The target is a bacterial DUF5678 domain-containing protein.

Target sequence: MVPQQKRKHSDFNWLNKNMHKLQNSYAGKVIAVVNKTVSAGKTALEAYNKSKKLFPFQEPLMSAVPSKDCLLL

Starting nanobody, numbered sequentially along the chain: QVQLVETGGGLVQTGGSLRLSCKASGRTSDTASMGWFRQAPGKERDFVAKILFIGDSTTYADSVKGRFTISRDNASNMVYLLMNNLKPEDTAVYYCAASNHVNLDGNYEGLYDYWGQGTQVTVSS

Predicted complex (target, then binder):
Amino acid sequence: MVPQQKRKHSDFNWLNKNMHKLQNSYAGKVIAVVNKTVSAGKTALEAYNKSKKLFPFQEPLMSAVPSKDCLLL
Amino acid sequence: QVQLVETGGGLVQTGGSLRLSCKASGRTSDTASMGWFRQAPGKERDFVAKILFIGDSTTYADSVKGRFTISRDNASNMVYLLMNNLKPEDTAVYYCAASNHVNLDGNYEGLYDYWGQGTQVTVSS
């Protein structure tokens, strides 16, 4: 059984590698990530509740999805 | 609630083609992915193809790669499965499925919240 902390660390690394794929569709939303599965909402509660429907005993990694238009100056 | 209706099944000869359609209706604004599964007589339901609504990214089971194409119409809530070069082993009931979630790697039934009743595809030799 994977401990909750180790699973969240793995999902964090996965999210960092894959955020660029999510930004076009989810910019300005909040996402909840469990086992590389993404649930999105306009609010953190909405994303969390969607994630809990699929994974009722897992705590999701919560993240905002920034816009790609955030210019690096 | 999302309702899914499959159409386009039927009887076709080996080497033939069919296009399955799936219309999603109801509360579809949260739908994030759709896919096709199939169940042959006496077998478990198997993954066929999925499309993620982010970027229209597609994934296929190895047994159908190069022969089947999943696509969607952004405006109509329609998802299609174009099946070319059909073989007798493709004979199954084909189910459309929809999810409010995205998984880039996973293709299992538990990811899908909504299911159609299925459409029969029969490939004769």
């Amino acid at each position: 059984m994977v401990p909750q902390q180790k699973r969240k660390h793995s999902d964090f690394n996965w999210l960092n590698k894959n955020m660029h794929k999510l930004q076009n569709s989810y910019a300005g939303k909040v996402i909840a990530v469990v086992n590389k599965t993404v649930s999105a909402g306009k609010t953190a509660l909405e994303a969390y509740n969607k994630s809990k429907k699929l994974f009722p005993f897992q705590e999701p990694l919560m993240s905002a999805v920034p816009s790609k238009d955030c210019l690096l100056l | 609630q999302v309702q899914l209706v499959e159409t386009g099944g039927g009887l076709v000869q080996t080497g033939g083609s069919l296009r399955l359609s799936c219309k999603a209706s109801g509360r579809t604004s949260d739908t994030a992915s759709m896919g096709w599964f199939r169940q042959a007589p006496g077998k478990e339901r198997d993954f066929v193809a999925k499309i993620l609504f982010i970027g229209d990214s597609t994934t296929y089971a190895d047994s159908v790669k190069g022969r089947f194409t999943i696509s969607r119409d952004n405006a109509s809530n329609m998802v299609y499965l174009l099946m070319n070069n059909l073989k007798p082993e493709d004979t199954a009931v084909y189910y459309c499925a929809a999810s409010n979630h995205v998984n880039l790697d996973g293709n299992y039934e538990g990811l899908y919240d909504y299911w159609g009743q299925g459409t029969q595809v029969t490939v004769s030799s």

All structures and effects on binding are computed rather than measured, and may be mistaken.

The first mutant, with valine in place of Ile54 and alanine in place of Val102, is predicted to diminish binding. In the parent, the best design so far, Ile54 in CDR2 rests against target Ser25 and Tyr26, while Val102 in CDR3 shares a backbone hydrogen bond with target Val38. The mutant cannot be placed reliably on the target, so the cause is unclear.

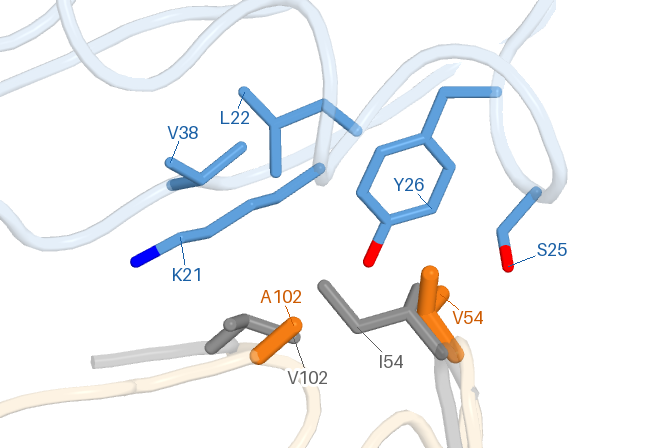
Val54 and Ala102 overlaid on the parent's pose near target Tyr26 and Val38, with old side chains gray, new ones orange and target residues blue. The close-ups each come from a single predicted structure, whose polar contacts are dashed; the description keeps to bonds found in a majority of the models.

Isoleucine in place of Val102, with glycine in place of Asp105, is also predicted to diminish binding. The parent's Asp105, in CDR3, only grazes target Trp14 and Lys36. Glycine might loosen the loop, but there is no dependable model of the complex.

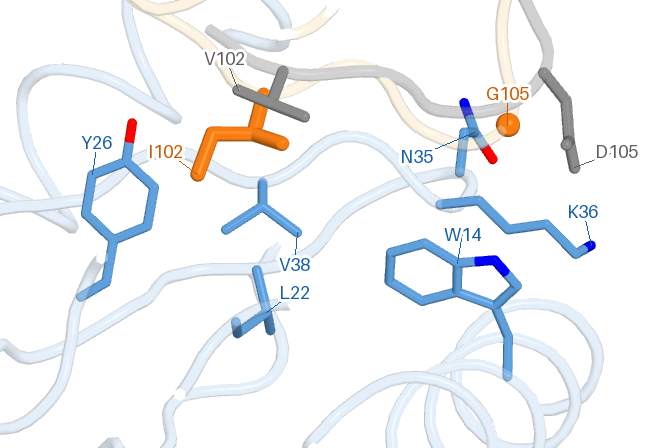
Ile102 and Gly105 with target Trp14, Lys36 and Val38.

Predicted binding falls with aspartate in place of Leu104 and proline in place of Tyr108, both in CDR3. Leu104 lies against target Trp14 and Asn18, whereas Tyr108 just reaches target Phe55. The mutant's placement is uncertain, though a carboxylate would plausibly suit the tryptophan ring less than leucine does.

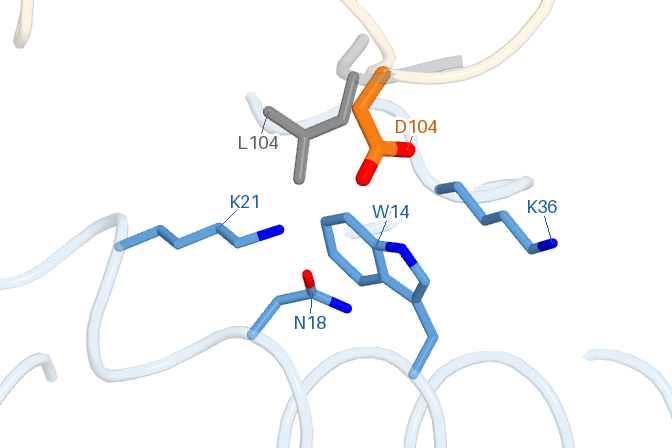
Asp104 overlaid on the parent's pose near target Trp14 and Asn18.

Leucine in place of Ile54, with phenylalanine in place of Leu111, is expected to diminish binding. Leu111 in CDR3 skims target Thr37 and Leu54. Both swaps preserve hydrophobicity while changing shape, and no reliable contacts emerge to explain the loss.

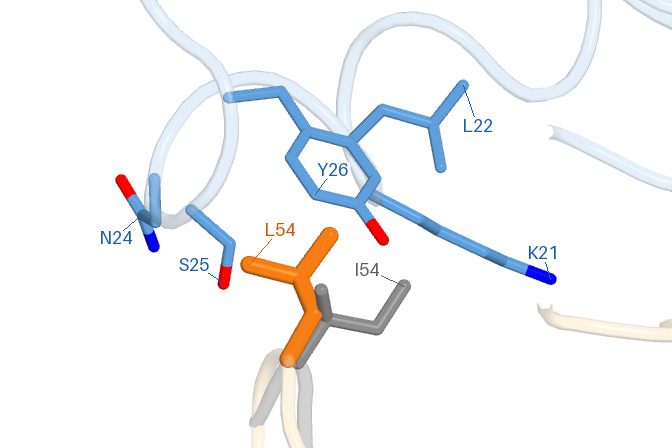
Leu54 overlaid on the parent's pose near target Ser25 and Tyr26.

With alanine in place of Val102 and asparagine in place of Asp105, modelled binding again declines. The latter swap removes a negative charge near target Lys36, but the binding mode is too uncertain to blame either change.

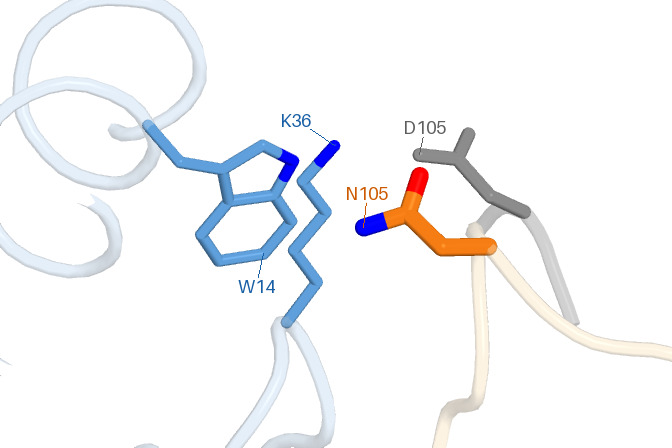
Asn105 overlaid on the parent's pose near target Trp14 and Lys36.

Glycine in place of Asp30, with phenylalanine in place of Leu104, is predicted to boost binding greatly. In CDR1, losing Asp30 sacrifices a salt bridge to target Lys50 but removes a like charge near target Glu46. Phe104 keeps the contact with target Trp14 and trades Asn18 for Lys21 and Leu22, suggesting that a ring fills this largely nonpolar patch better. Either swap may contribute, and this mutant becomes the parent.

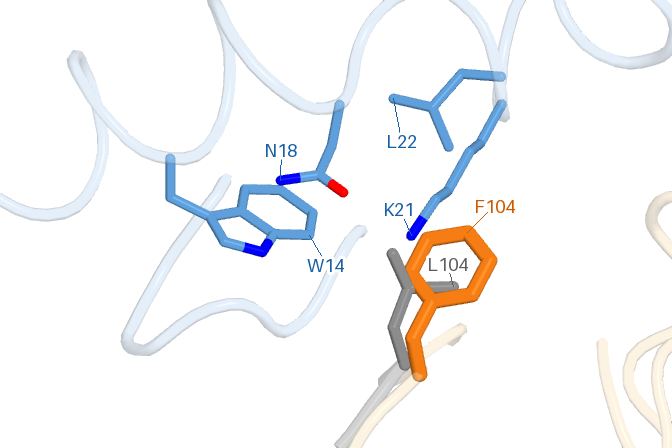
Phe104 with target Trp14, Asn18, Lys21 and Leu22.

Valine in place of Ile54, with glutamate in place of Asn100, boosts predicted binding further, and both are carried forward. Valine covers target Leu22, Ser25 and Tyr26, as isoleucine does in the parent. Glu100 in CDR3 remains in light contact with target Val38 and now approaches Lys50, whose opposite charge may help.

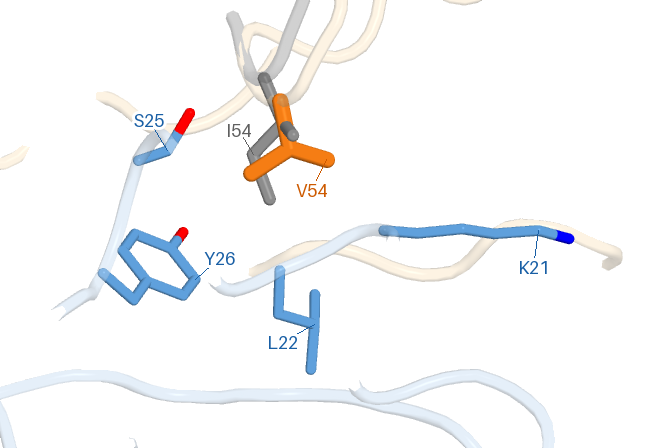
Val54 with target Leu22, Ser25 and Tyr26.

Phenylalanine in place of His101, with aspartate in place of Asn103, is predicted to diminish binding sharply. In the parent's CDR3, His101 hydrogen-bonds to target Ser39 and sits against Thr37, Lys50 and Leu54, while Asn103 packs and hydrogen-bonds with target Thr37. The mutant has no trustworthy pose, perhaps because both polar contacts are disturbed.

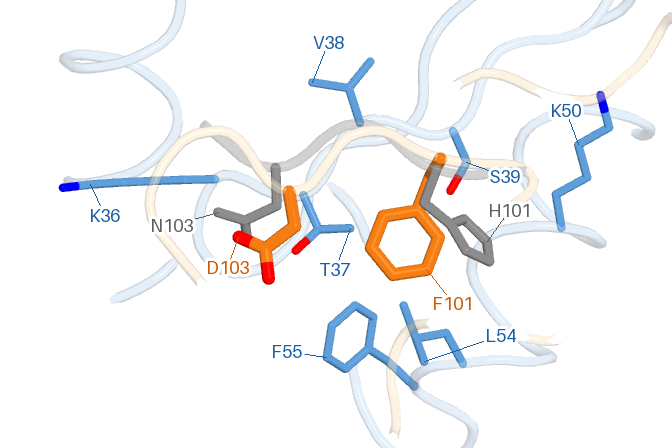
Phe101 and Asp103 overlaid on the parent's pose near target Thr37 and Ser39.

Modelled binding drops with proline in place of Val54 and aspartate in place of Gly55. Proline retains valine's partners, position 55 shifts its faint contact from target Ser25 to Lys21, and binder Asn103 gains a hydrogen bond to the backbone of target Asn35. These contacts do not explain the loss, although a stiffer CDR2 might.

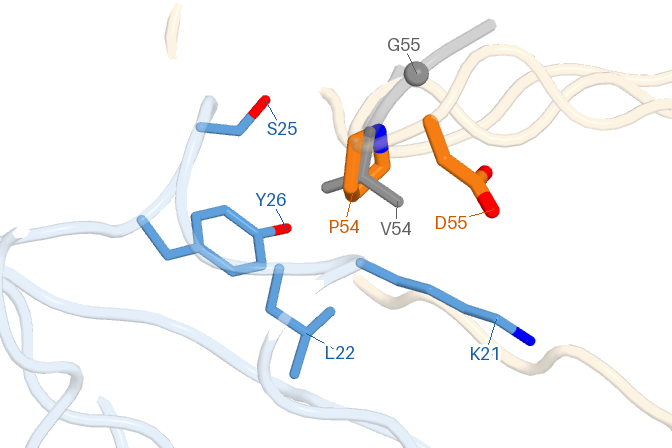
Pro54 and Asp55 with target Lys21, Ser25 and Tyr26.

Serine in place of Gly55, with threonine in place of Gly110, leaves predicted binding essentially unchanged. Both remain peripheral, Ser55 beside target Lys21 and Thr110 beside target Leu54. The binder's Val54 backbone gains a hydrogen bond to target Ser25, and its Val102 meets target Tyr26, without evident net benefit. The parent is retained.

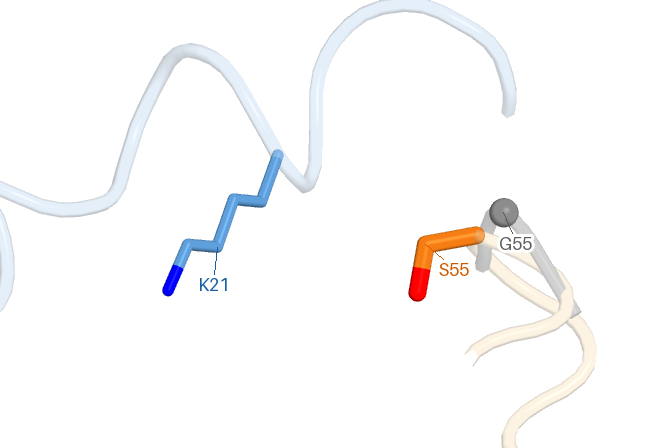
Ser55 with target Lys21.

Asparagine in place of Ala32, with arginine in place of Gly110, is predicted to diminish binding. Glancing contacts become packing and hydrogen bonds, Asn32 bonding to target Tyr26 and Arg110 to the backbone of target Leu54. Binder Glu100 also forms a salt bridge with target Lys53, but Val54 loses its packing against target Ser25. The added polar contacts may not repay the cost of shedding water.

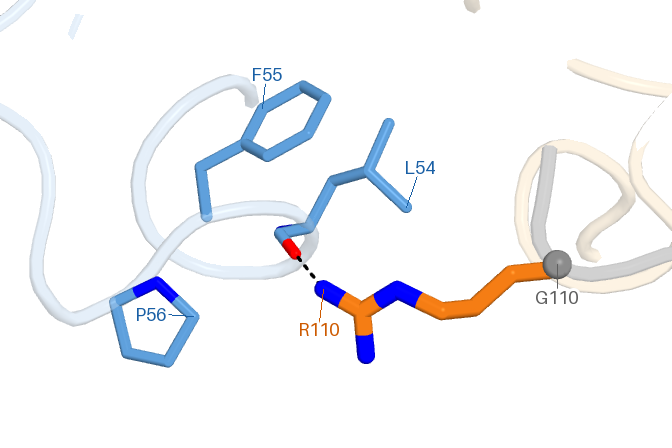
Arg110 with target Leu54, Phe55 and Pro56.

A large loss of binding is predicted for isoleucine in place of Val102 with asparagine in place of Leu111. Ile102 keeps the backbone bond and adds packing against target Tyr26, while Asn111 stays marginal. Despite gains around target Lys36, binder Val54 no longer packs against target Leu22 and Ser25, nor His101 against target Thr37, suggesting that the nanobody seats less well.

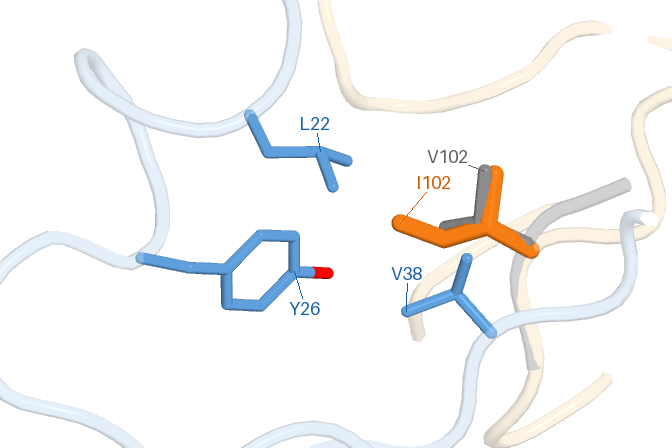
Ile102 with target Leu22, Tyr26 and Val38.

Restoring isoleucine in place of Val54 and leucine in place of Phe104 is predicted to diminish binding greatly. Ile54 now packs only against target Ser25, and Leu104 only against target Trp14. Both thus give up target Leu22, which points to the value of covering that hydrophobic side chain.

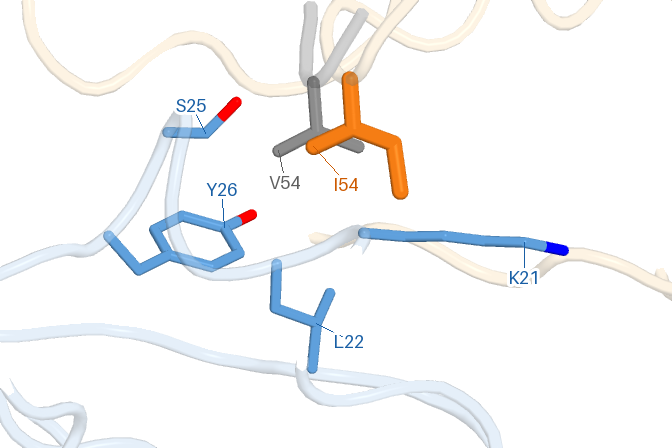
Ile54 with target Leu22, Ser25 and Tyr26.

With isoleucine in place of His101 and glutamate in place of Asn103, computed binding falls steeply. No convincing complex emerges. Isoleucine cannot reproduce histidine's hydrogen bond to target Ser39, and the longer, charged glutamate may fit poorly at target Thr37.

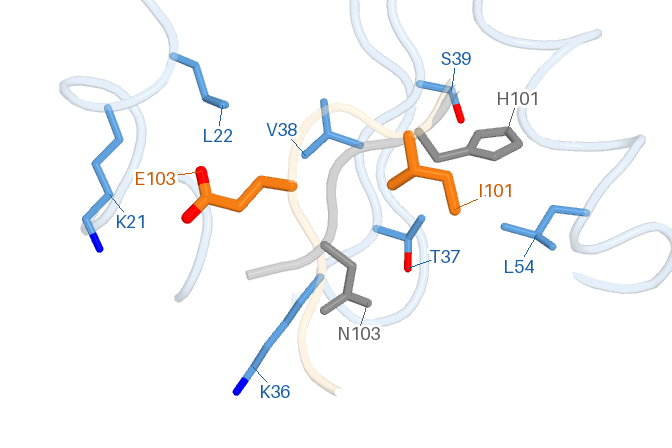
Ile101 and Glu103 overlaid on the parent's pose near target Thr37 and Ser39.

Aspartate in place of Glu100, with tyrosine in place of His101, is predicted to be neutral for binding, and neither is kept. Asp100 no longer reaches target Lys50. Tyr101 lies against target Thr37, Ser39, Lys50 and Leu54, exchanging the hydrogen bond to Ser39 for one to the Lys50 backbone. Another ring with a polar group apparently can stand in for histidine.

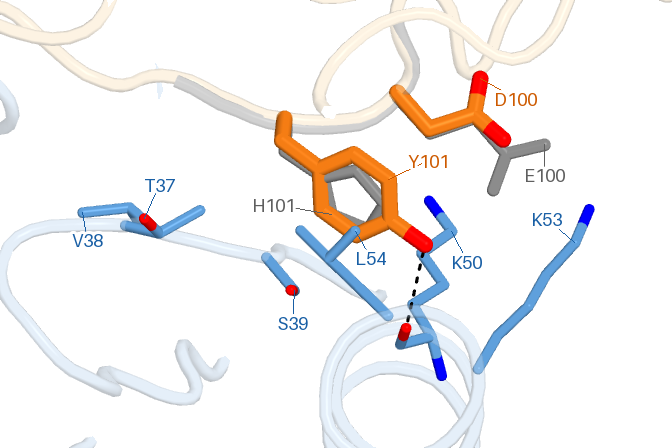
Asp100 and Tyr101 with target Ser39, Lys50 and Leu54.

Glycine in place of Asn103, with phenylalanine in place of Leu111, strongly diminishes predicted binding. Phe111 settles against target Leu54, but Gly103 forfeits the packing and hydrogen bond at target Thr37, a likely source of the loss. Meanwhile, binder Phe104 trades its packing against target Lys21 for a backbone hydrogen bond with Lys36.

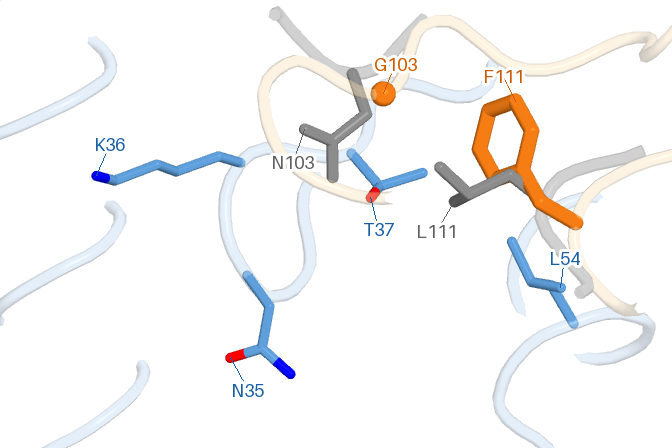
Gly103 and Phe111 with target Thr37 and Leu54.

Much weaker binding is expected from threonine in place of Val54 with methionine in place of Leu111. Met111 makes fuller contact with target Leu54, while Thr54 holds target Ser25 and Tyr26 but loses Leu22. Threonine has a hydroxyl where valine has a methyl, probably a poor match for that leucine.

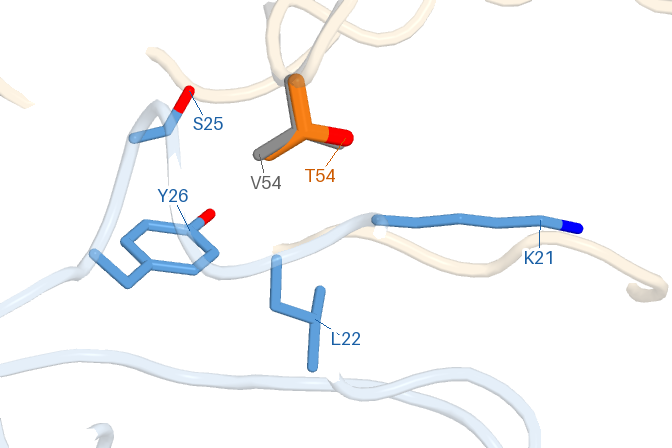
Thr54 with target Leu22, Ser25 and Tyr26.

Arginine in place of Asn103, with tyrosine in place of Phe104, is predicted to diminish binding severely. Arginine may crowd target Thr37, and tyrosine's hydroxyl may be unwelcome near target Trp14 and Leu22, but without a credible pose both ideas are conjecture.

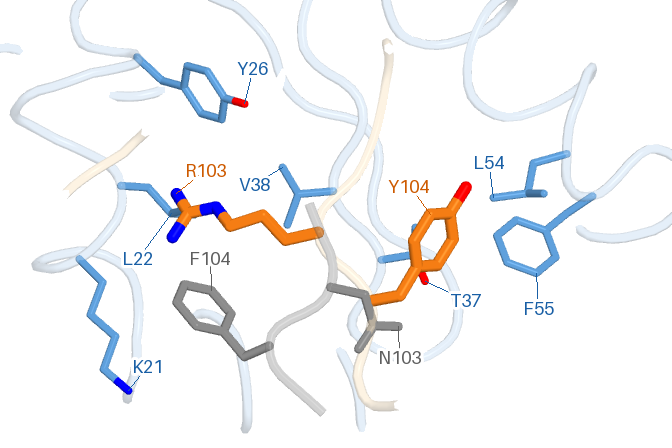
Arg103 and Tyr104 overlaid on the parent's pose near target Leu22 and Thr37.

Alanine in place of Val102, with serine in place of Asn103, is predicted to boost binding, and both are kept. Ala102 preserves the backbone bond to target Val38, and Ser103 the packing and hydrogen bond at target Thr37. Target Lys36 gains a backbone bond with binder Phe104 and packing from Asp105, while His101 releases target Thr37 and Phe104 releases target Lys21. The Lys36 contacts also arise in mutants that fare poorly, so the benefit may lie in smaller side chains admitting them while preserving the existing hydrogen bonds.

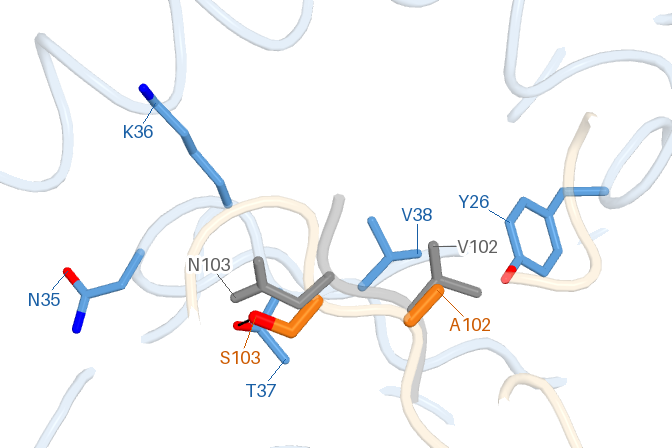
Ala102 and Ser103 with target Lys36, Thr37 and Val38.

This mutant is the best design overall, differing from the start by Gly30, Val54, Glu100, Ala102, Ser103 and Phe104. Its interface is modelled with confidence, and its predicted binding is far stronger than the starting nanobody's.

Final sequence: QVQLVETGGGLVQTGGSLRLSCKASGRTSGTASMGWFRQAPGKERDFVAKILFVGDSTTYADSVKGRFTISRDNASNMVYLLMNNLKPEDTAVYYCAASEHASFDGNYEGLYDYWGQGTQVTVSS

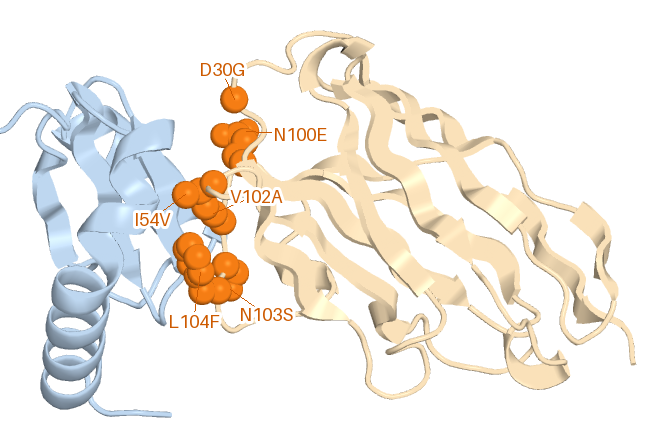
The final complex, with the target pale blue, the nanobody pale orange and side chains that differ from the start as orange spheres.

The predictions favor a binder whose CDR3 runs along target residues 36 to 39, pairing backbones through binder positions 102 and 104. They prefer a ring capable of hydrogen bonding at 101, against target Ser39, Lys50 and Leu54, and a small, neutral hydrogen-bonding side chain at 103 for target Thr37. Alanine suffices at 102 alongside Ser103. On the target's helical surface, they favor phenylalanine at binder position 104 against Trp14 and Leu22, and a compact hydrophobe such as valine at binder position 54 against Leu22, Ser25 and Tyr26.

The predictions disfavor uncovering target Leu22, purely nonpolar side chains at binder position 101, and glycine or charged residues at 103. Extra contacts from binder positions 32, 110 and 111 bring no evident reward. Because every mutant combines two swaps, these preferences for single positions remain inferences.